A site that mixes exposed hydrocarbon with polar groups poses a double problem: a binder has to cover the greasy side chains while offering partners to the hydroxyls and backbone groups that it shields from water. The target here, a bacterial anti-sigma factor antagonist, presented such a surface across its helices and neighboring loops.

Target sequence: MAVVGRLDAAQAPAAQTFLDRLSGPVVLDCTRLDYISSAGLGVLLKTQKRLMANAGRLRLRGVSRHVRDILVYSGFDQIIEIEAAP

The starting binder was an antibody Fv: VH: QVQLQQSGPRLVRPSQTLSLTCAISGDSIRSWLVFWSWIRQSPSRGLEWLGRTYAYHPGGDDYAVSVKSRITVNPDTSRNQFTLQLNSVTPEDTALYYCARILLVVQDEDEDFIYWGQGTLVTVSS VL: QSALTQPASVSGSPGQSITISCTGTSSNIGIWDEISWYQQHPDKAPKVLLYEVSKRASGVSSRFSGSKSGNTASLTISGLQAEDQADYHCSSGGIFTEIVFGGGTKLTVL

All structures and outcomes below were computed predictions, and none was confirmed by experiment. Binder residues carry H: for the heavy chain or L: for the light chain, numbered sequentially along each, and target residues have no prefix.

At the start, the heavy chain covered L41, L45, F76 and I79 and hydrogen bonded to the backbones of V72 and S74. The light chain lay along the loops bearing R6 and Y35 and reached across to I70 and Y73. Each variant was made from, and compared with, the best design so far, called the reference.

H:Y54E, in CDR-H2, came out far behind in the prediction. The tyrosine had rested against Y73 and S74 and hydrogen bonded to the S74 backbone, whereas the glutamate variant could not be placed reliably. A shorter, charged side chain was probably a poor substitute for the ring, and costly to strip of water.

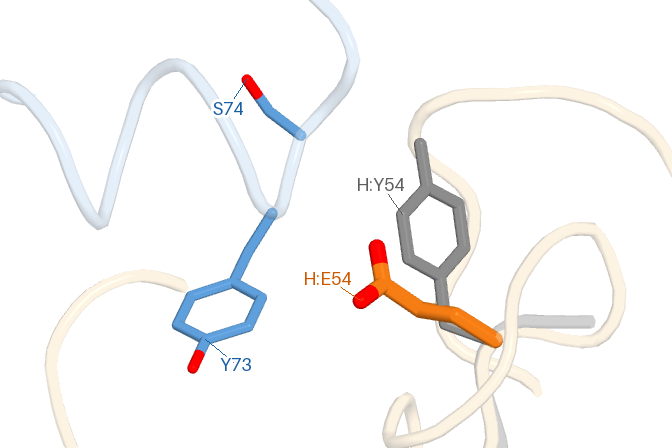
H:Y54E laid onto the reference pose near Y73 and S74, with the old side chain gray, the new one orange and target residues blue. These views use one predicted model apiece and draw its polar contacts as dashes; the text counts only contacts that most of the models share.

With L:F96Y, in CDR-L3, predicted binding was essentially unchanged. Phenylalanine had touched I70, Y73 and S74. Tyrosine kept I70 but otherwise lay against Y35, I36 and H66, hydrogen bonding to the I36 backbone. The new contacts apparently only made up for the lost ones, and the substitution was not kept.

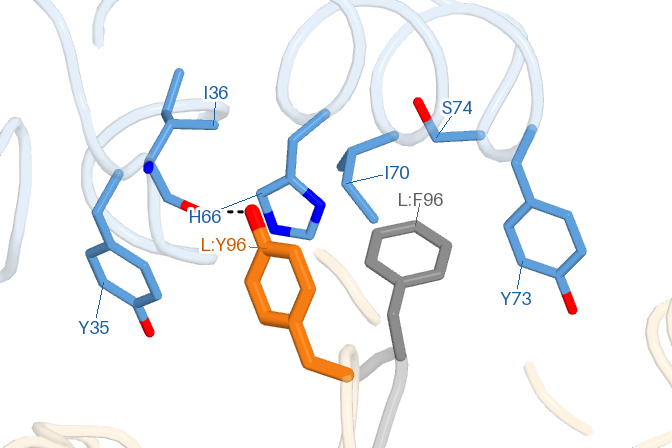
L:F96Y among Y35, I36, H66, I70, Y73 and S74.

H:W32S, in CDR-H1, was expected to hurt severely. The indole had spanned L45, G75, F76 and I79, and the residue had hydrogen bonded to the S74 backbone. With serine, no dependable binding arrangement emerged, plausibly because so small and polar a residue could not cover this hydrophobic patch.

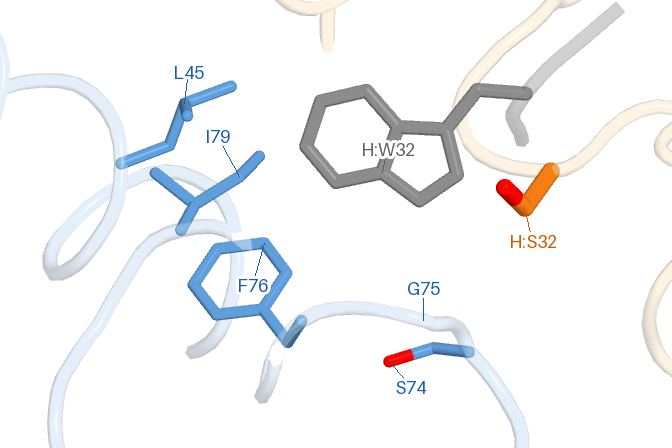
H:W32S with L45, S74, G75, F76 and I79.

L:I31F, in CDR-L1, came out level in the prediction and was set aside. Both residues bonded to R6 through their own backbone, an interaction that requires no particular side chain. Nearby, L:E34 gained a hydrogen bond to S38 without evident benefit.

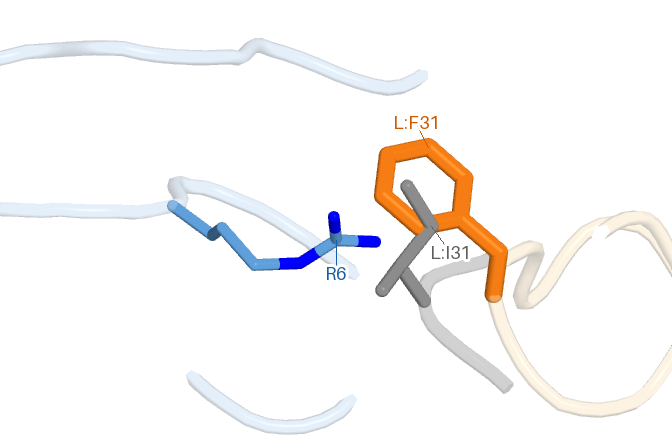
L:I31F beside R6.

Predicted binding was greatly reduced by H:Y54T. In place of the tyrosine's contacts with Y73 and S74, there was again no trustworthy pose. Threonine is neutral and has a hydroxyl, so charge alone could not explain both losses at this position. The reach and flat face of the ring were the likelier requirement.

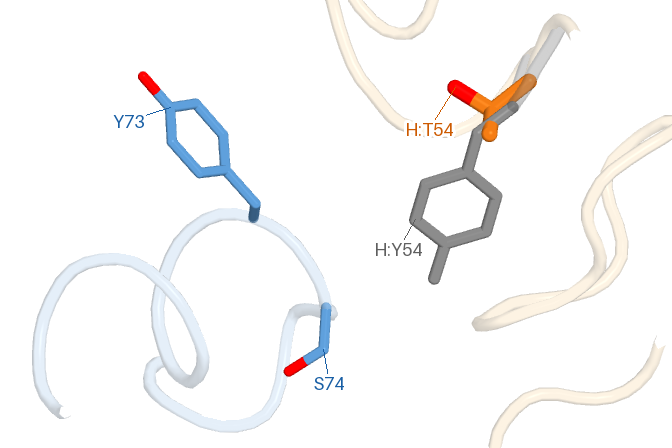
H:Y54T laid onto the reference pose, with Y73 and S74.

The pair L:I31Y and L:F96D came out ahead in the prediction, and both were carried into a new reference. L:Y31 kept the backbone bond to R6 and added packing against Y35. L:D96 gave up the phenylalanine's packing and only grazed H66 and I70, while L:E34 gained its bond to S38. Ring contact with Y35 may have helped, but neither substitution was made alone, so neither could take the credit.

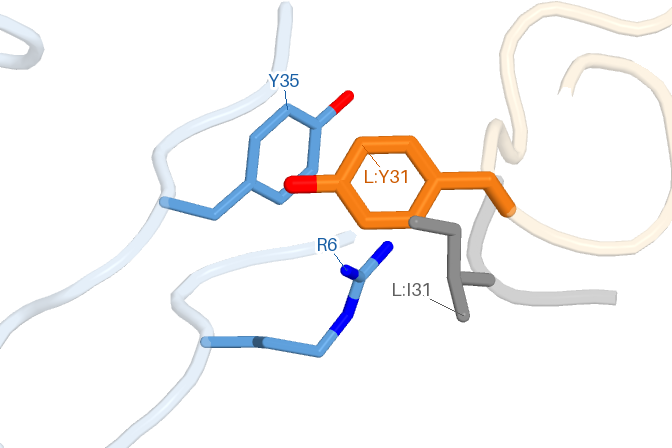
L:I31Y with R6 and Y35.

H:W32F left predicted binding about where it was, and tryptophan stayed. Phenylalanine held G75, F76 and I79 but lost L45 and the bond to S74. Elsewhere, Y73 lost contact with H:H57 and H:G60 and met L:D96, while H:V105 reached G42 and L:E34 bonded to Y35. A hydrophobic ring seemed sufficient, although these shifts may have compensated for its smaller size.

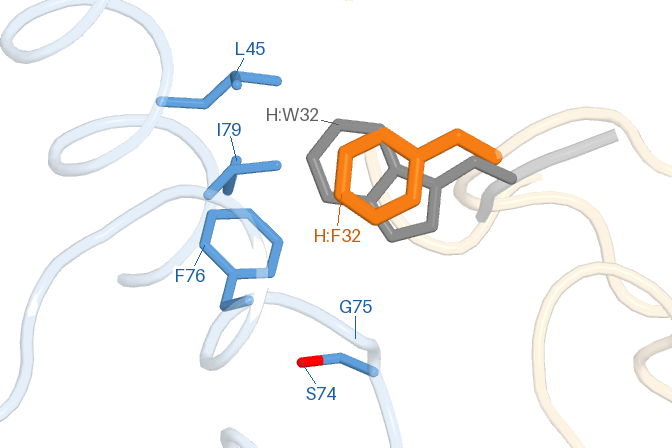
H:W32F with L45, S74, G75, F76 and I79.

H:V105L, in CDR-H3, was expected to hurt. Valine had fitted against L41 and F76, whereas leucine settled against G42 instead. Both are hydrophobic, so the difference probably lay in shape, with the short, beta-branched residue better suited to the space.

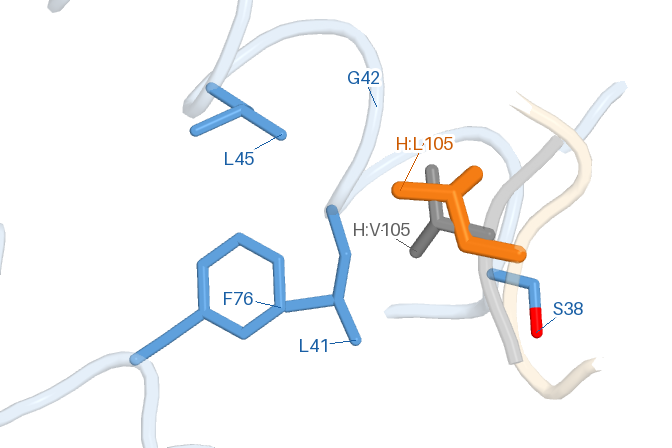
H:V105L among S38, L41, G42, L45 and F76.

Combining H:F35M with H:L104F put the variant far behind in the prediction. In the reference, H:F35 of CDR-H1 leaned on Y73, and the backbone of H:L104 in CDR-H3 bonded to S38. The variant had no reliable placement. Losing a ring at Y73 or crowding CDR-H3 could have been responsible, but the two could not be separated.

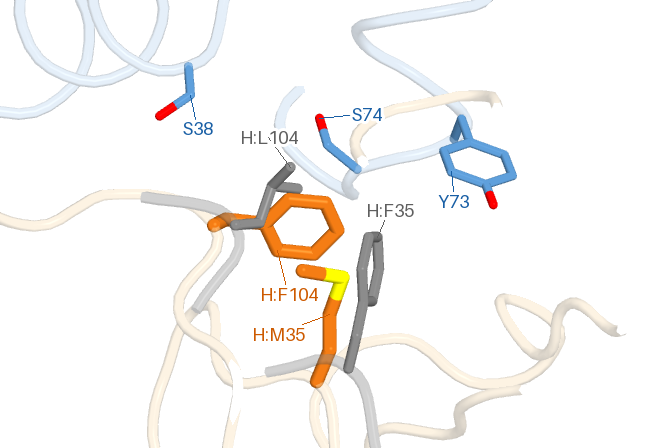
H:L104F and H:F35M with S38, Y73 and S74.

H:W32H reduced predicted binding. Of the tryptophan's partners, histidine retained only I79, and the contacts of H:H57 with Y73 and L:I95 with S38 also disappeared. Taken with serine and phenylalanine, this suggested that aromaticity alone was insufficient: the patch favored a large, nonpolar ring that could reach F76.

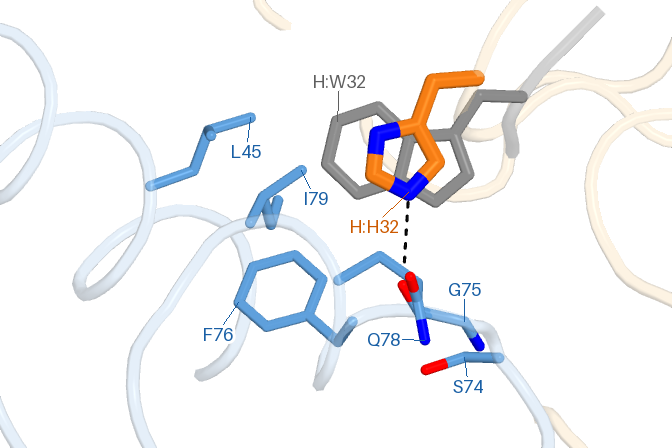
H:W32H with L45, S74, G75, F76, Q78 and I79.

L:Y31R was expected to make little difference and was not adopted. Arginine preserved the backbone bond to R6, lost the packing on Y35 and brought its positive charge close to that of R6. This tolerance argued that the side chain here mattered little, and it cautioned against crediting the earlier paired gain to the tyrosine ring.

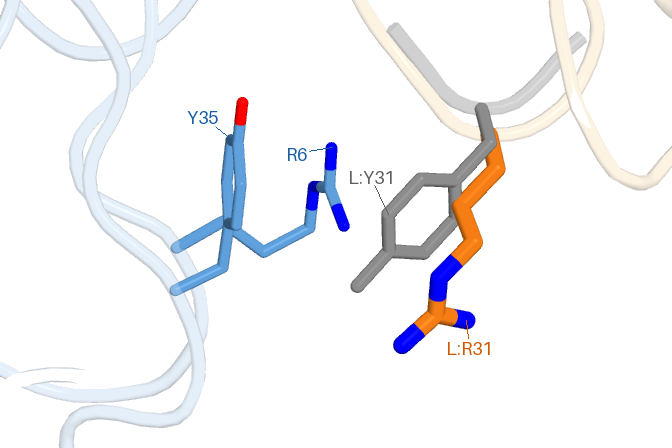
L:Y31R beside R6 and Y35.

Together, H:W32F and H:E109P came out about even with the reference in the prediction, and neither was retained. Phenylalanine again covered G75, F76 and I79 without L45 or the S74 bond, and its neighbors shifted much as before. At H:109, in CDR-H3, neither glutamate nor proline made lasting contact with the target, consistent with an outcome like that of H:W32F alone.

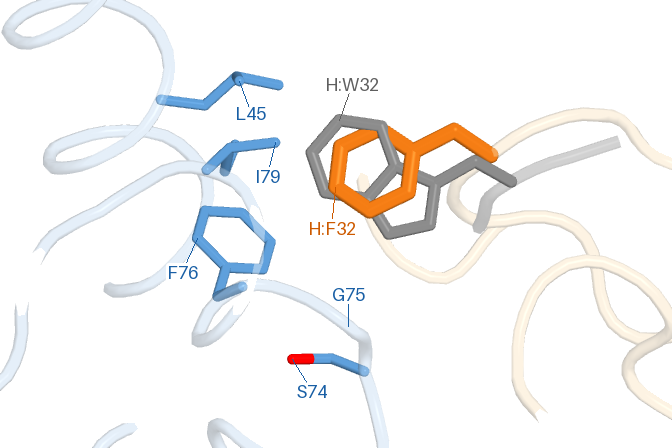
H:W32F in the paired variant, with L45, S74, G75, F76 and I79.

H:Y56H, in CDR-H2, sharply reduced predicted binding. Tyrosine had merely brushed S74, G75 and Q78, and histidine still brushed G75 and Q78, so direct contacts explained little. However, H:W32 lost its packing on L45 and F76 and its bond to S74. The tyrosine may have acted as a buttress, holding that tryptophan in place.

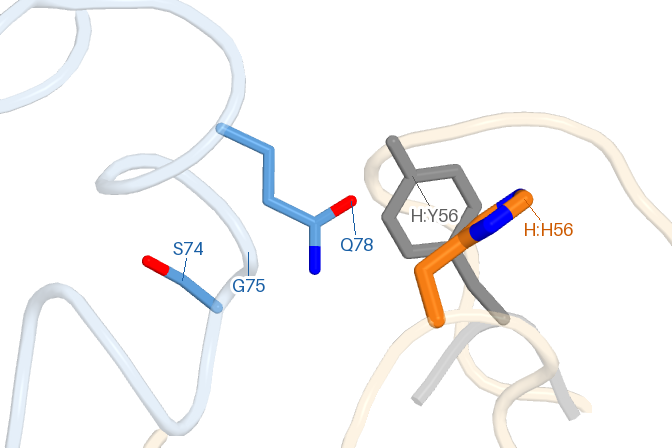
H:Y56H near S74, G75 and Q78.

H:L104A came out behind in the prediction. The backbone bond to S38 survived, while L:I95 lost contact with S37 and L:D96 gained contact with I70. These changes did not clearly account for the result, though leucine's bulk may have helped to shape the surrounding loops.

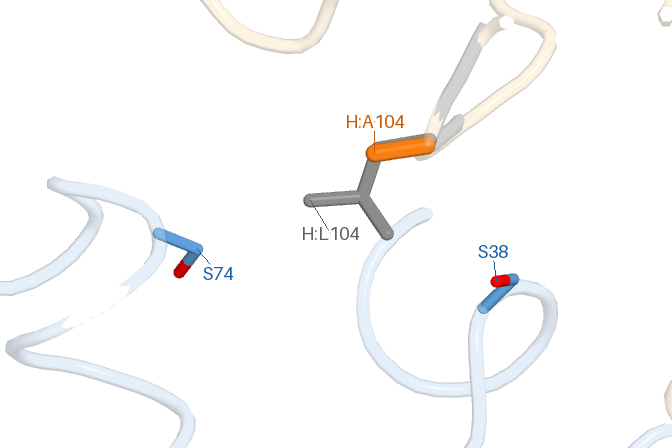
H:L104A with S38 and S74.

L:W32H, in CDR-L1, was expected to help and became part of the reference. Tryptophan had packed against Y35, whereas histidine hydrogen bonded to it, and the gain came despite H:H57 losing contact with Y73. A compact polar ring apparently suited this loop tyrosine, in contrast to the hydrophobic patch where the same exchange in the heavy chain had been unfavorable.

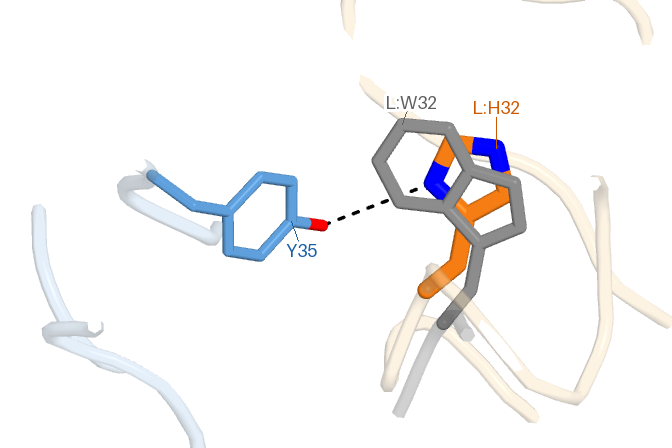
L:W32H beside Y35.

With L:D33E, also in CDR-L1, predicted binding was reduced. Both acids lay against D8 and A9, close to the negative charge of D8, but only aspartate hydrogen bonded to S37 and the A9 backbone. The extra methylene probably moved the carboxylate out of register, leaving the repulsion without the bonds that had offset it.

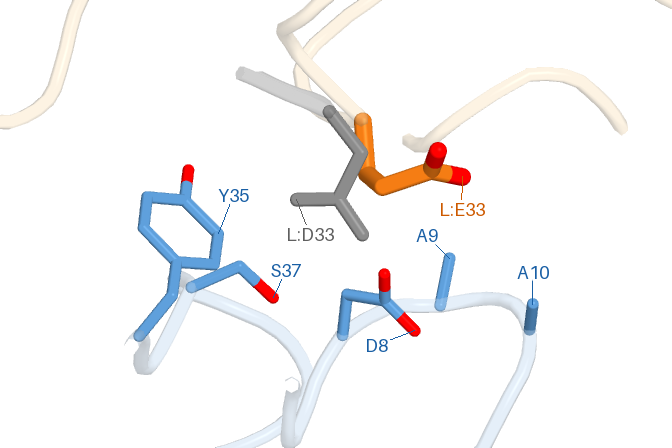
L:D33E among D8, A9, A10, Y35 and S37.

L:D96L improved predicted binding and was kept. Where aspartate had only skimmed H66 and I70, leucine nestled against D69, I70 and Y73. In addition, H:F35 gained packing on Y73, H:L104 met L41, and the L:D33 backbone bonded to Y35. Leucine plausibly covered this helical surface better while removing a negative charge near D69. It was never compared directly with phenylalanine or tyrosine.

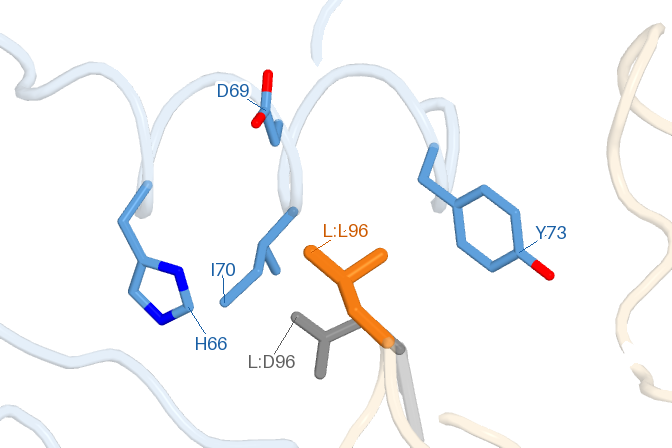
L:D96L with H66, D69, I70 and Y73.

That variant was the best overall. It differed from the start by L:I31Y, L:W32H and L:F96L, and its predicted binding was far better.

Final sequences: VH: QVQLQQSGPRLVRPSQTLSLTCAISGDSIRSWLVFWSWIRQSPSRGLEWLGRTYAYHPGGDDYAVSVKSRITVNPDTSRNQFTLQLNSVTPEDTALYYCARILLVVQDEDEDFIYWGQGTLVTVSS VL: QSALTQPASVSGSPGQSITISCTGTSSNIGYHDEISWYQQHPDKAPKVLLYEVSKRASGVSSRFSGSKSGNTASLTISGLQAEDQADYHCSSGGILTEIVFGGGTKLTVL

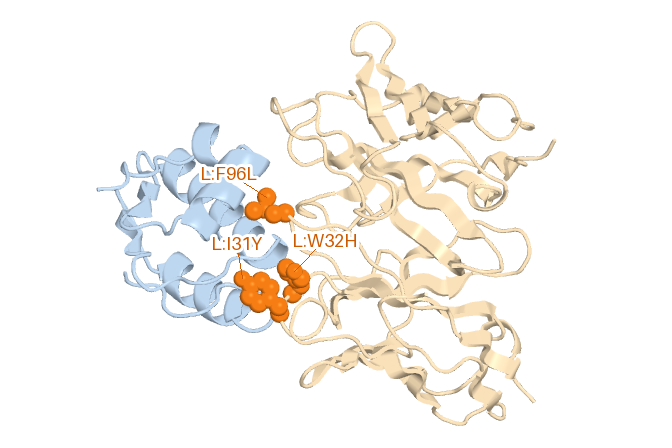
The whole final complex, with the target pale blue, the binder pale orange and the side chains that differ from the start as orange spheres.

On the hydrophobic side of this site, the predictions favored a large nonpolar ring at H:32, either tryptophan or phenylalanine, over G75, F76 and I79, and a compact valine at H:105 against L41 and F76. They favored tyrosine at H:54 beside S74, with tyrosine at H:56 and leucine at H:104 as likely supports. Smaller or more polar replacements at these ring positions, other than phenylalanine at H:32, were disfavored. So were lengthening H:V105, trimming H:L104 and pairing H:F35M with H:L104F.

In the light chain, the predictions favored leucine over aspartate at L:96 against I70 and Y73, and well-placed hydrogen bonds along the target's loops: histidine at L:32 for Y35, and aspartate rather than the longer glutamate at L:33 for A9 and S37. L:31 reached R6 through its backbone and tolerated varied side chains. Overall, predicted binding was best when closely fitted hydrophobic residues covered the helices and compact polar residues met the loops.